Q: Which surface of the putative L,D-transpeptidase YkuD from Bacillus subtilis does this 68-residue minibinder cover?

Target: MLTYQVKQGDTLNSIAADFRISTAALLQANPSLQAGLTAGQSIVIPGLPDPYTIPYHIAVSIGAKTLTLSLNNRVMKTYPIAVGKILTQTPTGEFYIINRQRNPGGPFGAYWLSLSKQHYGIHGTNNPASIGKAVSKGCIRMHNKDVIELASIVPNGTRVTINR

Starting binder: MRTILYEFPGSNIAAARYDDDDDYYPIDFNPEDQRLDDEALARRIVRVFKELAGDDDDDDYVELTRRR

A model of the two together, with the target as the first chain:
């Protein structure tokens, strides 16, 4: 199962929201949390595999506007992406793909992949001219053919590293 | 300012923006939100949108667009 290291400022509610699970499910998986939440503590996220069993890794460069897929630390593919504007920057750090929705449509295009940050994801687009630009409210946009391919390769639990 | 709300049938994600904005905020639903009726869900999505946009205004403006 996926293990999450609690960060400064996290609450039970914020972690549950980021992983799109109920606080009840989080407490059931981690009975010790009834005593409180401590930064640096490791907690189990139910419903997600151990990321160490997944050989894929996604690296996002905000500056380069690229998403790089690696298998066993070797680059397989690099995709062009759109990222957030300066005032609504794409968040940096370590995330996971935690769930997905095929063909949501509209501005999200052909696929939505949720990141372990509430309201953020990797998705397709109905505006392909935006790819390669810093224009979004923070989500990572891909061409529809690219996000379909990515979703077909990587499972939920795949690590996503987002850097400047 | 007028809020434009996009809902996608069968989706756990919505989009919202002000009518003078050039892009959308994605709004995730919790699993429990799928039990709300359409009006209650729309009000919750607008409330979340205003929090994300940093807006303390009343939440009375909704323009709904649905994809088929």
């Amino acid at each position: 199962m996926l293990t999450y290291q609690v960060k400064q400022g996290d609450t039970l509610n914020s972690i549950a929201a980021d992983f799109r699970i109920s606080t009840a499910a989080l407490l059931q998986a981690n009975p010790s949390l009834q005593a409180g939440l401590t930064a640096g503590q490791s907690i189990v996220i139910p419903g997600l595999p151990d990321p160490y069993t997944i050989p894929y890794h996604i690296a996002v460069s905000i500056g380069a506007k690229t998403l790089t897929l690696s298998l066993n630390n070797r680059v397989m593919k690099t995709y062009p992406i759109a990222v957030g504007k300066i005032l609504t920057q794409t968040p940096t750090g370590e995330f996971y793909i935690i769930n997905r929705q095929r063909n949501p449509g509209g501005p999200f295009g052909a696929y939505w992949l949720s990141l372990s940050k509430q309201h953020y994801g990797i998705h397709g687009t109905n505006n392909p001219a935006s790819i390669g630009k810093a224009v979004s409210k923070g989500c990572i946009r891909m061409h529809n053919k690219d996000v379909i391919e990515l979703a077909s390769i990587v499972p939920n639990g795949t690590r996503v590293t987002i850097n400047r | 300012m007028r809020t434009i709300l996009y809902e996608f049938p069968g989706s756990n994600i919505a989009a919202a923006r002000y009518d003078d904005d050039d892009d959308y905020y994605p709004i995730d639903f919790n699993p429990e939100d799928q039990r709300l009726d359409d009006e209650a869900l729309a009000r919750r999505i607008v409330r979340v949108f205003k929090e994300l946009a940093g807006d303390d205004d009343d939440d009375d403006y909704v323009e709904l667009t649905r994809r088929r």

A: It covers a patch around the target's aromatic F108 and W112, bordered by Q101, the P104 to P107 loop, H119 and the basic R20, K85, K137 and R141. All structures and binding outcomes here are computational estimates, not measurements.

Q: What does Y24F/D28Y do to the binder?

A: This mutant is predicted to bind more weakly, so the starting design stays. Binder Y24 originally rests on target P107, while binder D28 forms a salt bridge with target R20 and hydrogen bonds with target H119. Tyrosine removes that charge, but the mutant cannot be placed reliably, so its contacts are unknown.

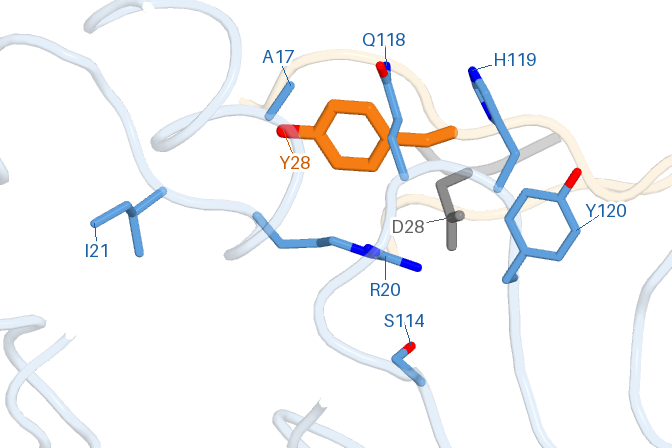
D28Y is shown with the old side chain gray, the new one orange and target residues, including R20 and H119, blue. Only one of the repeated predictions is pictured each time, with dashes for its possible hydrogen bonds; the description keeps to bonds found in a majority of the models.

Q: And I13F/D28W?

A: Predicted binding is slightly weaker, and neither replacement is kept. Binder I13 lies against target F108 and W112. Larger rings at 13 and 28 might crowd the interface, but there is no trustworthy model of this complex to show it.

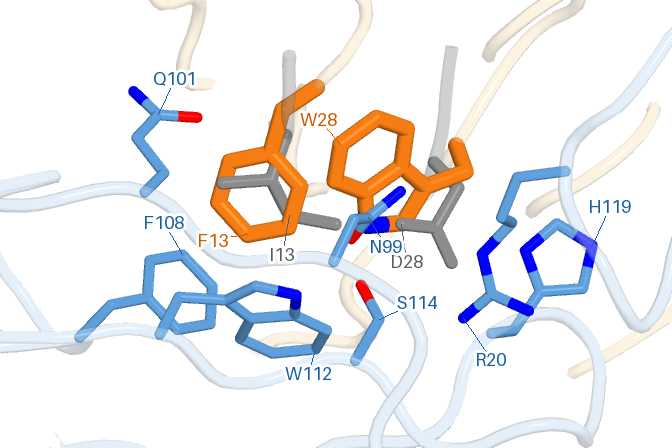
I13F and D28W appear with target R20, F108, W112 and H119.

Q: What about F8V?

A: It is predicted to bind far more tightly and becomes the best design so far. Binder F8 spans target G105 to F108, whereas valine touches P104 and F108. Binder Y6 now hydrogen bonds to the backbone of target P104 and G106. The smaller side chain, well suited to a strand, may let the binder settle better against this loop, despite losing hydrogen bonds to target Q101 and a salt bridge to target K85.

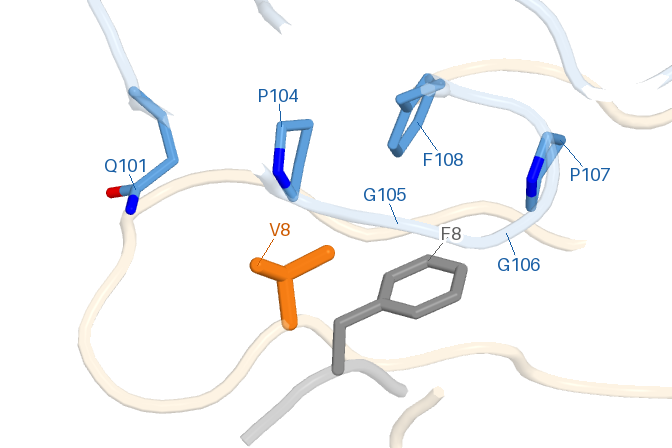
F8V sits beside target P104 to F108.

Q: With V8 in place, how does P9Y/Y24F/P26A fare?

A: Slightly tighter binding is predicted, and all three carry forward. Binder P9 has no lasting contact, but Y9 lies along target P104 to F108, its backbone hydrogen bonding to target Q101. Binder F24 reaches target F108 as well as P107, and binder A26 keeps target F108 and W112 while leaving C139. Binder Y6 loses its loop contacts. Added aromatic packing may help, though no replacement can be credited alone.

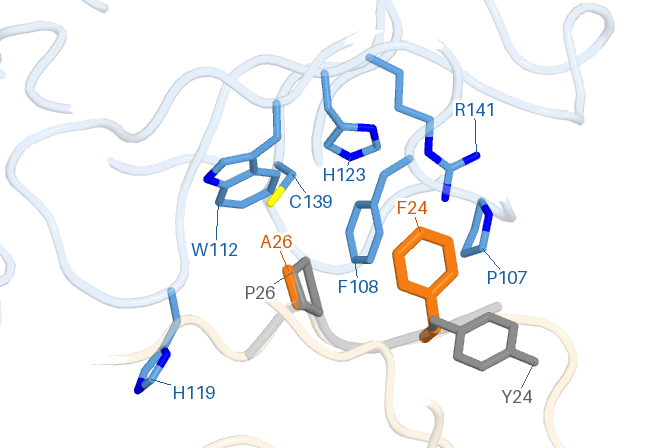
P26A and Y24F are drawn with target P107, F108, W112 and C139.

Q: What comes of L5V/N12L/N30L?

A: This mutant is predicted to bind more tightly and is the new best design so far. In a binder loop, L12 retains asparagine's backbone hydrogen bond to target Q101 and adds packing along N99 to Q101. Binder L30 meets target A17 and R20, where asparagine only grazes R20 and Q118. Binder position 5 makes no steady contact either way. Leucine can cover the carbon portions of polar side chains, which may explain the joint gain.

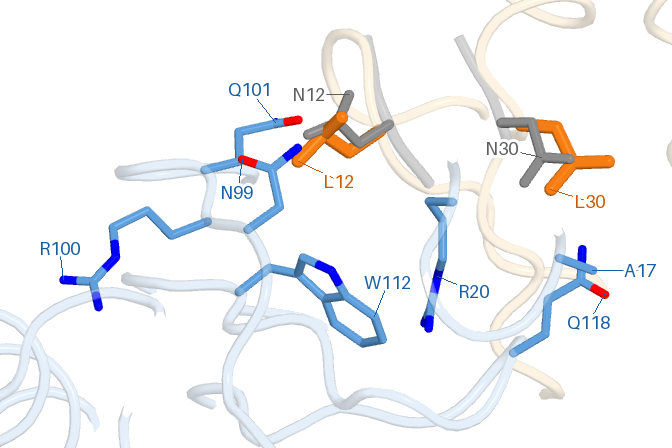
N12L and N30L are shown with target A17, R20 and N99 to Q101.

Q: And L12N/I13V/A26P?

A: It is expected to bind more weakly and is dropped. Binder N12 keeps target Q101 but gives up N99 and R100. Binder V13 and P26 still touch target F108 and W112, with proline regaining C139, while binder D21 loses its salt bridge to target K137. The lost contacts may matter, but the three effects cannot be separated.

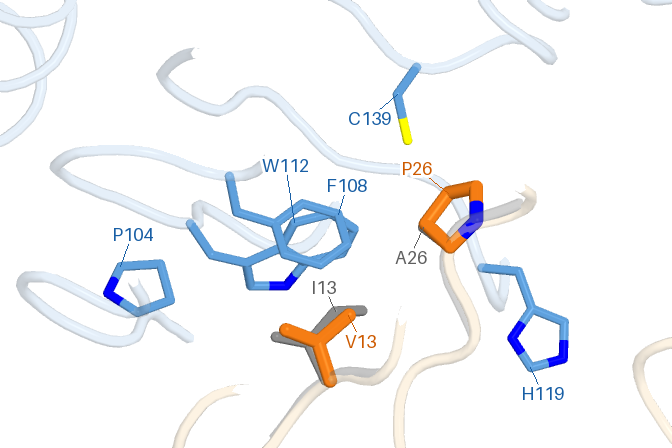
A26P and I13V appear beside target F108, W112 and C139.

Q: How about S11P/D28T?

A: The prediction is slightly tighter binding, so both are kept. Binder P11 gives up serine's backbone hydrogen bond to target Q101. Binder T28 loses the salt bridge to target R20 but keeps hydrogen bonding to target H119 and nestles among R20, W112 and H119. Threonine's hydroxyl and methyl groups plausibly suit this partly polar, partly aromatic site.

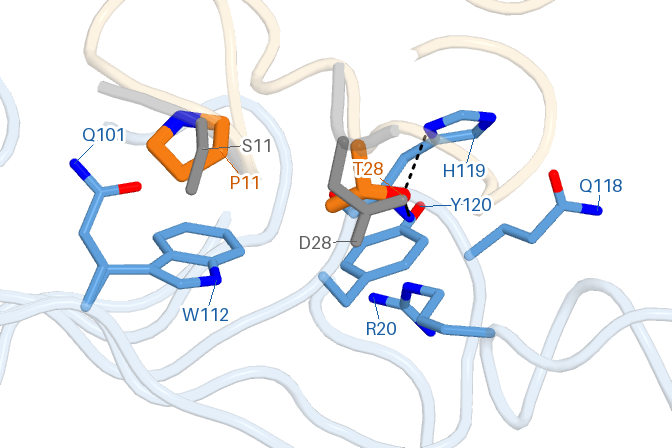
D28T and S11P are drawn with target R20, Q101, W112 and H119.

Q: What does I13V do alone?

A: Predicted binding is essentially unchanged, so I13 stays. Valine reaches the same target rings, F108 and W112, suggesting that a slightly smaller branched side chain suffices. The salt bridge from binder D21 to target K137 disappears without an evident net cost.

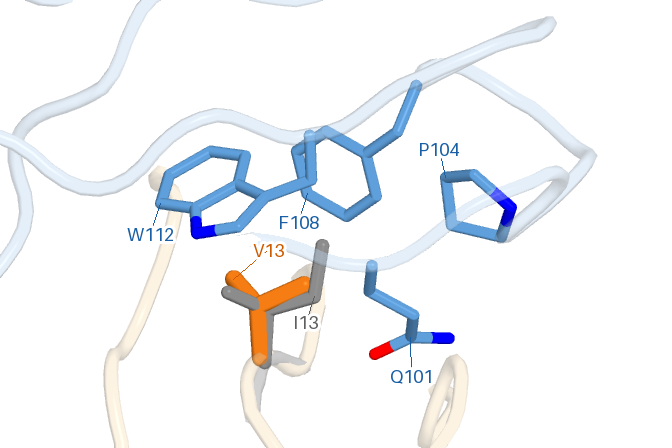
I13V is shown near target F108 and W112.

Q: And F29D/R67T?

A: This pair is predicted to bind more weakly and is set aside. Binder position 29 goes from skimming target R20 to skimming Q118 and H119, and position 67 loses a faint contact with target G106. Nearby, binder L30 and P31 lose their packing on target A17, R20 and I21. Aspartate may unsettle that strand, although its effect is not isolated.

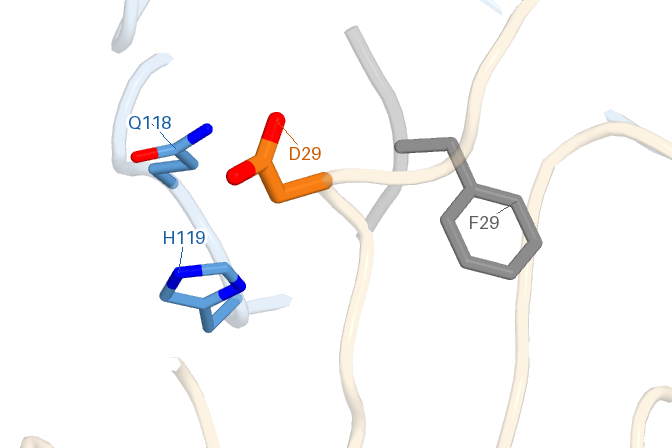
F29D appears with target Q118 and H119.

Q: What happens with Y9R/L12N/F29L?

A: Modelled binding is about the same, and the best design so far stands. Binder R9 covers less of the target loop than tyrosine but hydrogen bonds to the backbone of target P104. Binder N12 trades packing for a hydrogen bond to the backbone of target R100, and binder L29 has no steady contact. New polar contacts may offset lost packing.

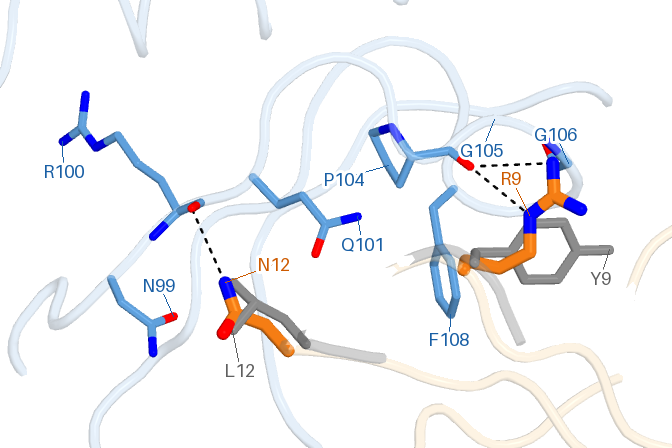
Y9R and L12N are drawn with target R100, Q101, P104 and F108.

Q: And P11T/A15L/L52S?

A: It is predicted to bind far more weakly, so none is kept. Binder T11 gains a backbone hydrogen bond to target Q101, and binder L15 touches target P107 in addition to F108. Binder S52 loses the helix's leucine contact with target H119, and binder Y9 leaves target P104. Crowding at 15 or lost hydrophobic support at 52 could be responsible.

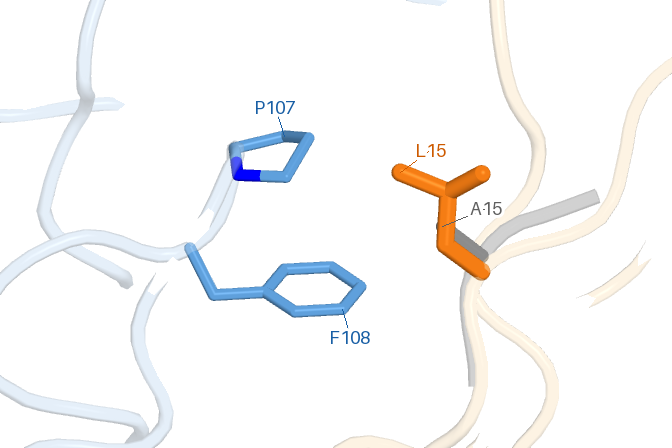
A15L is shown beside target P107 and F108.

Q: How does Y9Q/D21E/L30N compare?

A: Predicted binding is level with the best design so far, which stays. Binder Q9 keeps the backbone hydrogen bond to target Q101, but its packing shrinks to F108, suggesting that tyrosine's broad coverage is dispensable here. Binder E21 preserves the salt bridge to target K137, and binder N30 still meets target A17.

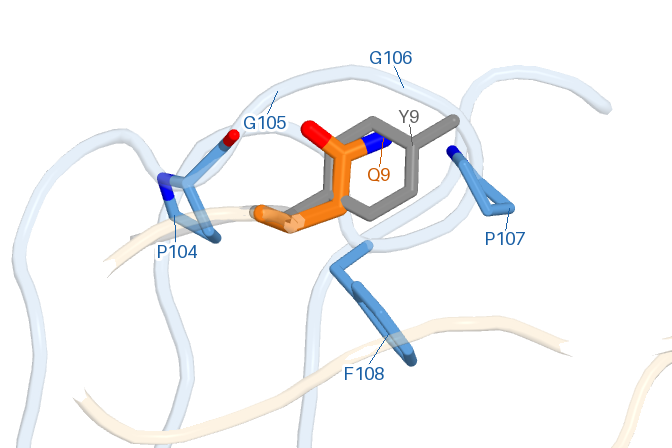
Y9Q lies alongside target P104 to F108.

Q: What about L30N/T65S?

A: No appreciable change in binding is predicted, and neither is adopted. Binder N30 contacts target A17 as leucine does, while loop position 65 has no lasting target contact with either side chain.

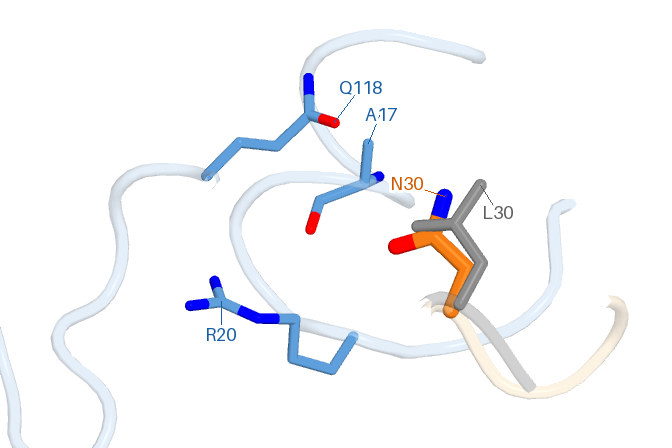
L30N appears with target A17, R20 and Q118.

Q: And E39D?

A: It is expected to bind about equally well, so E39 remains. Neither acid at this binder helix position engages the target steadily, though binder P31 loses contact with target I21.

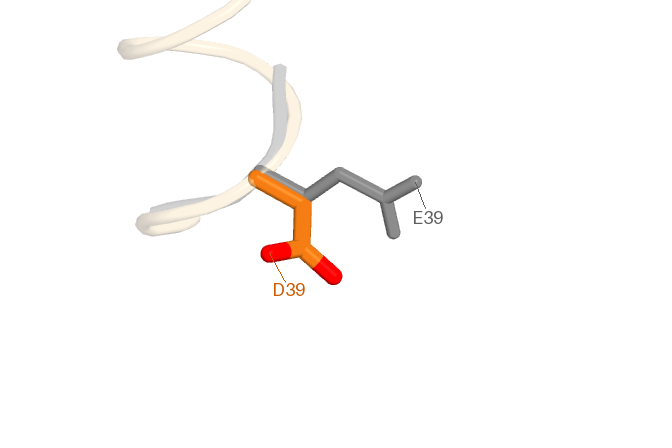
E39D is shown with no target residue near enough to draw.

Q: What does Y9L/P11Q/I13E do?

A: Much weaker binding is predicted, and the mutant is discarded. Binder L9 keeps target P107 and F108 but leaves P104 to G106. Binder Q11 gains a backbone hydrogen bond to target Q101 as binder L12 loses its own. Binder E13 forms a salt bridge with target R20, yet still lies against F108 and W112. Burying a charge there may cost more than the bridge returns, though the other replacements could contribute.

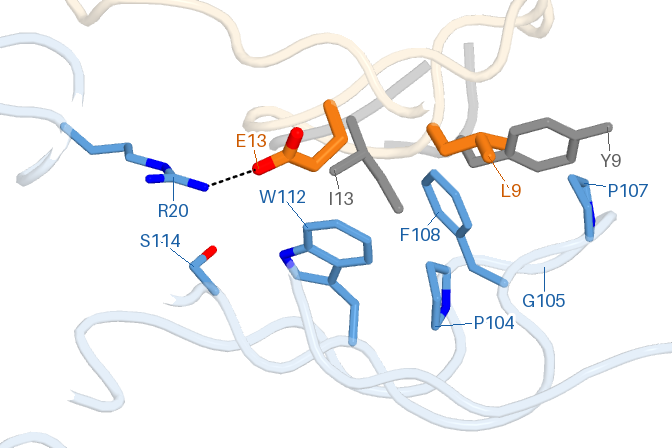
Y9L and I13E are drawn with target R20, P107, F108 and W112.

Q: And I13V/D19A?

A: Computed binding hardly moves, so neither carries forward. Binder V13 again preserves the packing against target F108 and W112, and binder loop position 19 has no steady partner before or after.

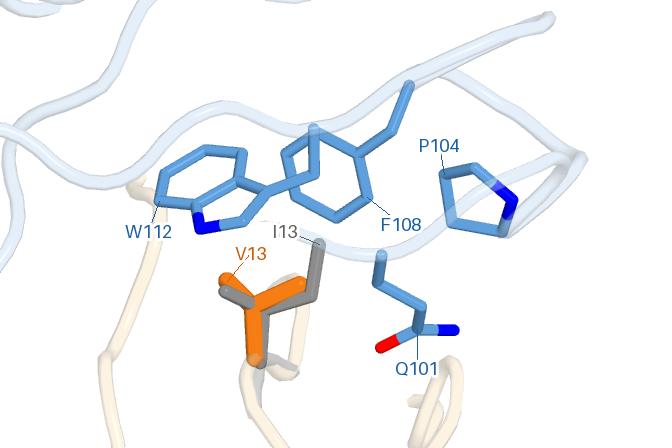
I13V appears among target Q101, P104, F108 and W112.

Q: Which design is best overall?

A: The one carrying L5V/F8V/P9Y/S11P/N12L/Y24F/P26A/D28T/N30L. It is predicted to bind far more tightly than the start, with a confidently modelled interface.

Its sequence: MRTIVYEVYGPLIAAARYDDDDDFYAITFLPEDQRLDDEALARRIVRVFKELAGDDDDDDYVELTRRR

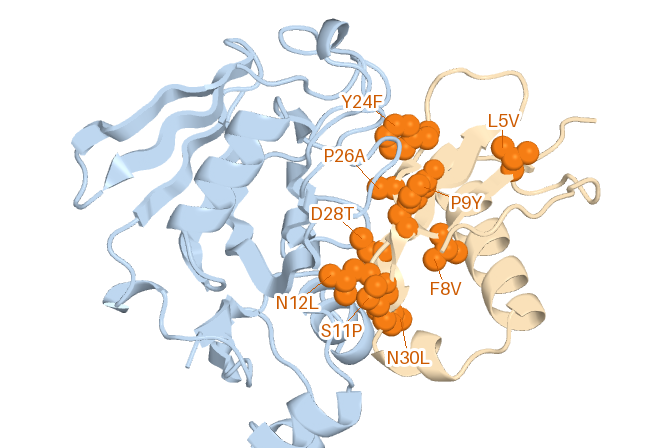
The final complex shows the target in pale blue, the binder in pale orange and the changed side chains as orange spheres.

Q: What does this target want from a binder?

A: The predictions favor nonpolar cover for target F108 and W112: isoleucine or valine at binder position 13, with alanines at 15 and 26 and phenylalanine at 24 in the best design. Valine in place of phenylalanine at 8 is the clearest single gain. Binder Y9 and L12 pack along the target and hydrogen bond to its Q101 through their backbones, though both positions tolerate polar side chains in some combinations.

Around target H119, the favored design has a compact, hydrogen-bonding T28 and hydrophobic V48 and L52. Binder acids at 21 and 23 pair with target K137 and K85, although the former bridge appears dispensable.

The predictions argue against aromatic bulk at binder position 28, an acid at 13 or 29, and leucine at 15 together with serine at 52. Each of those cautions rests on mutants with several replacements.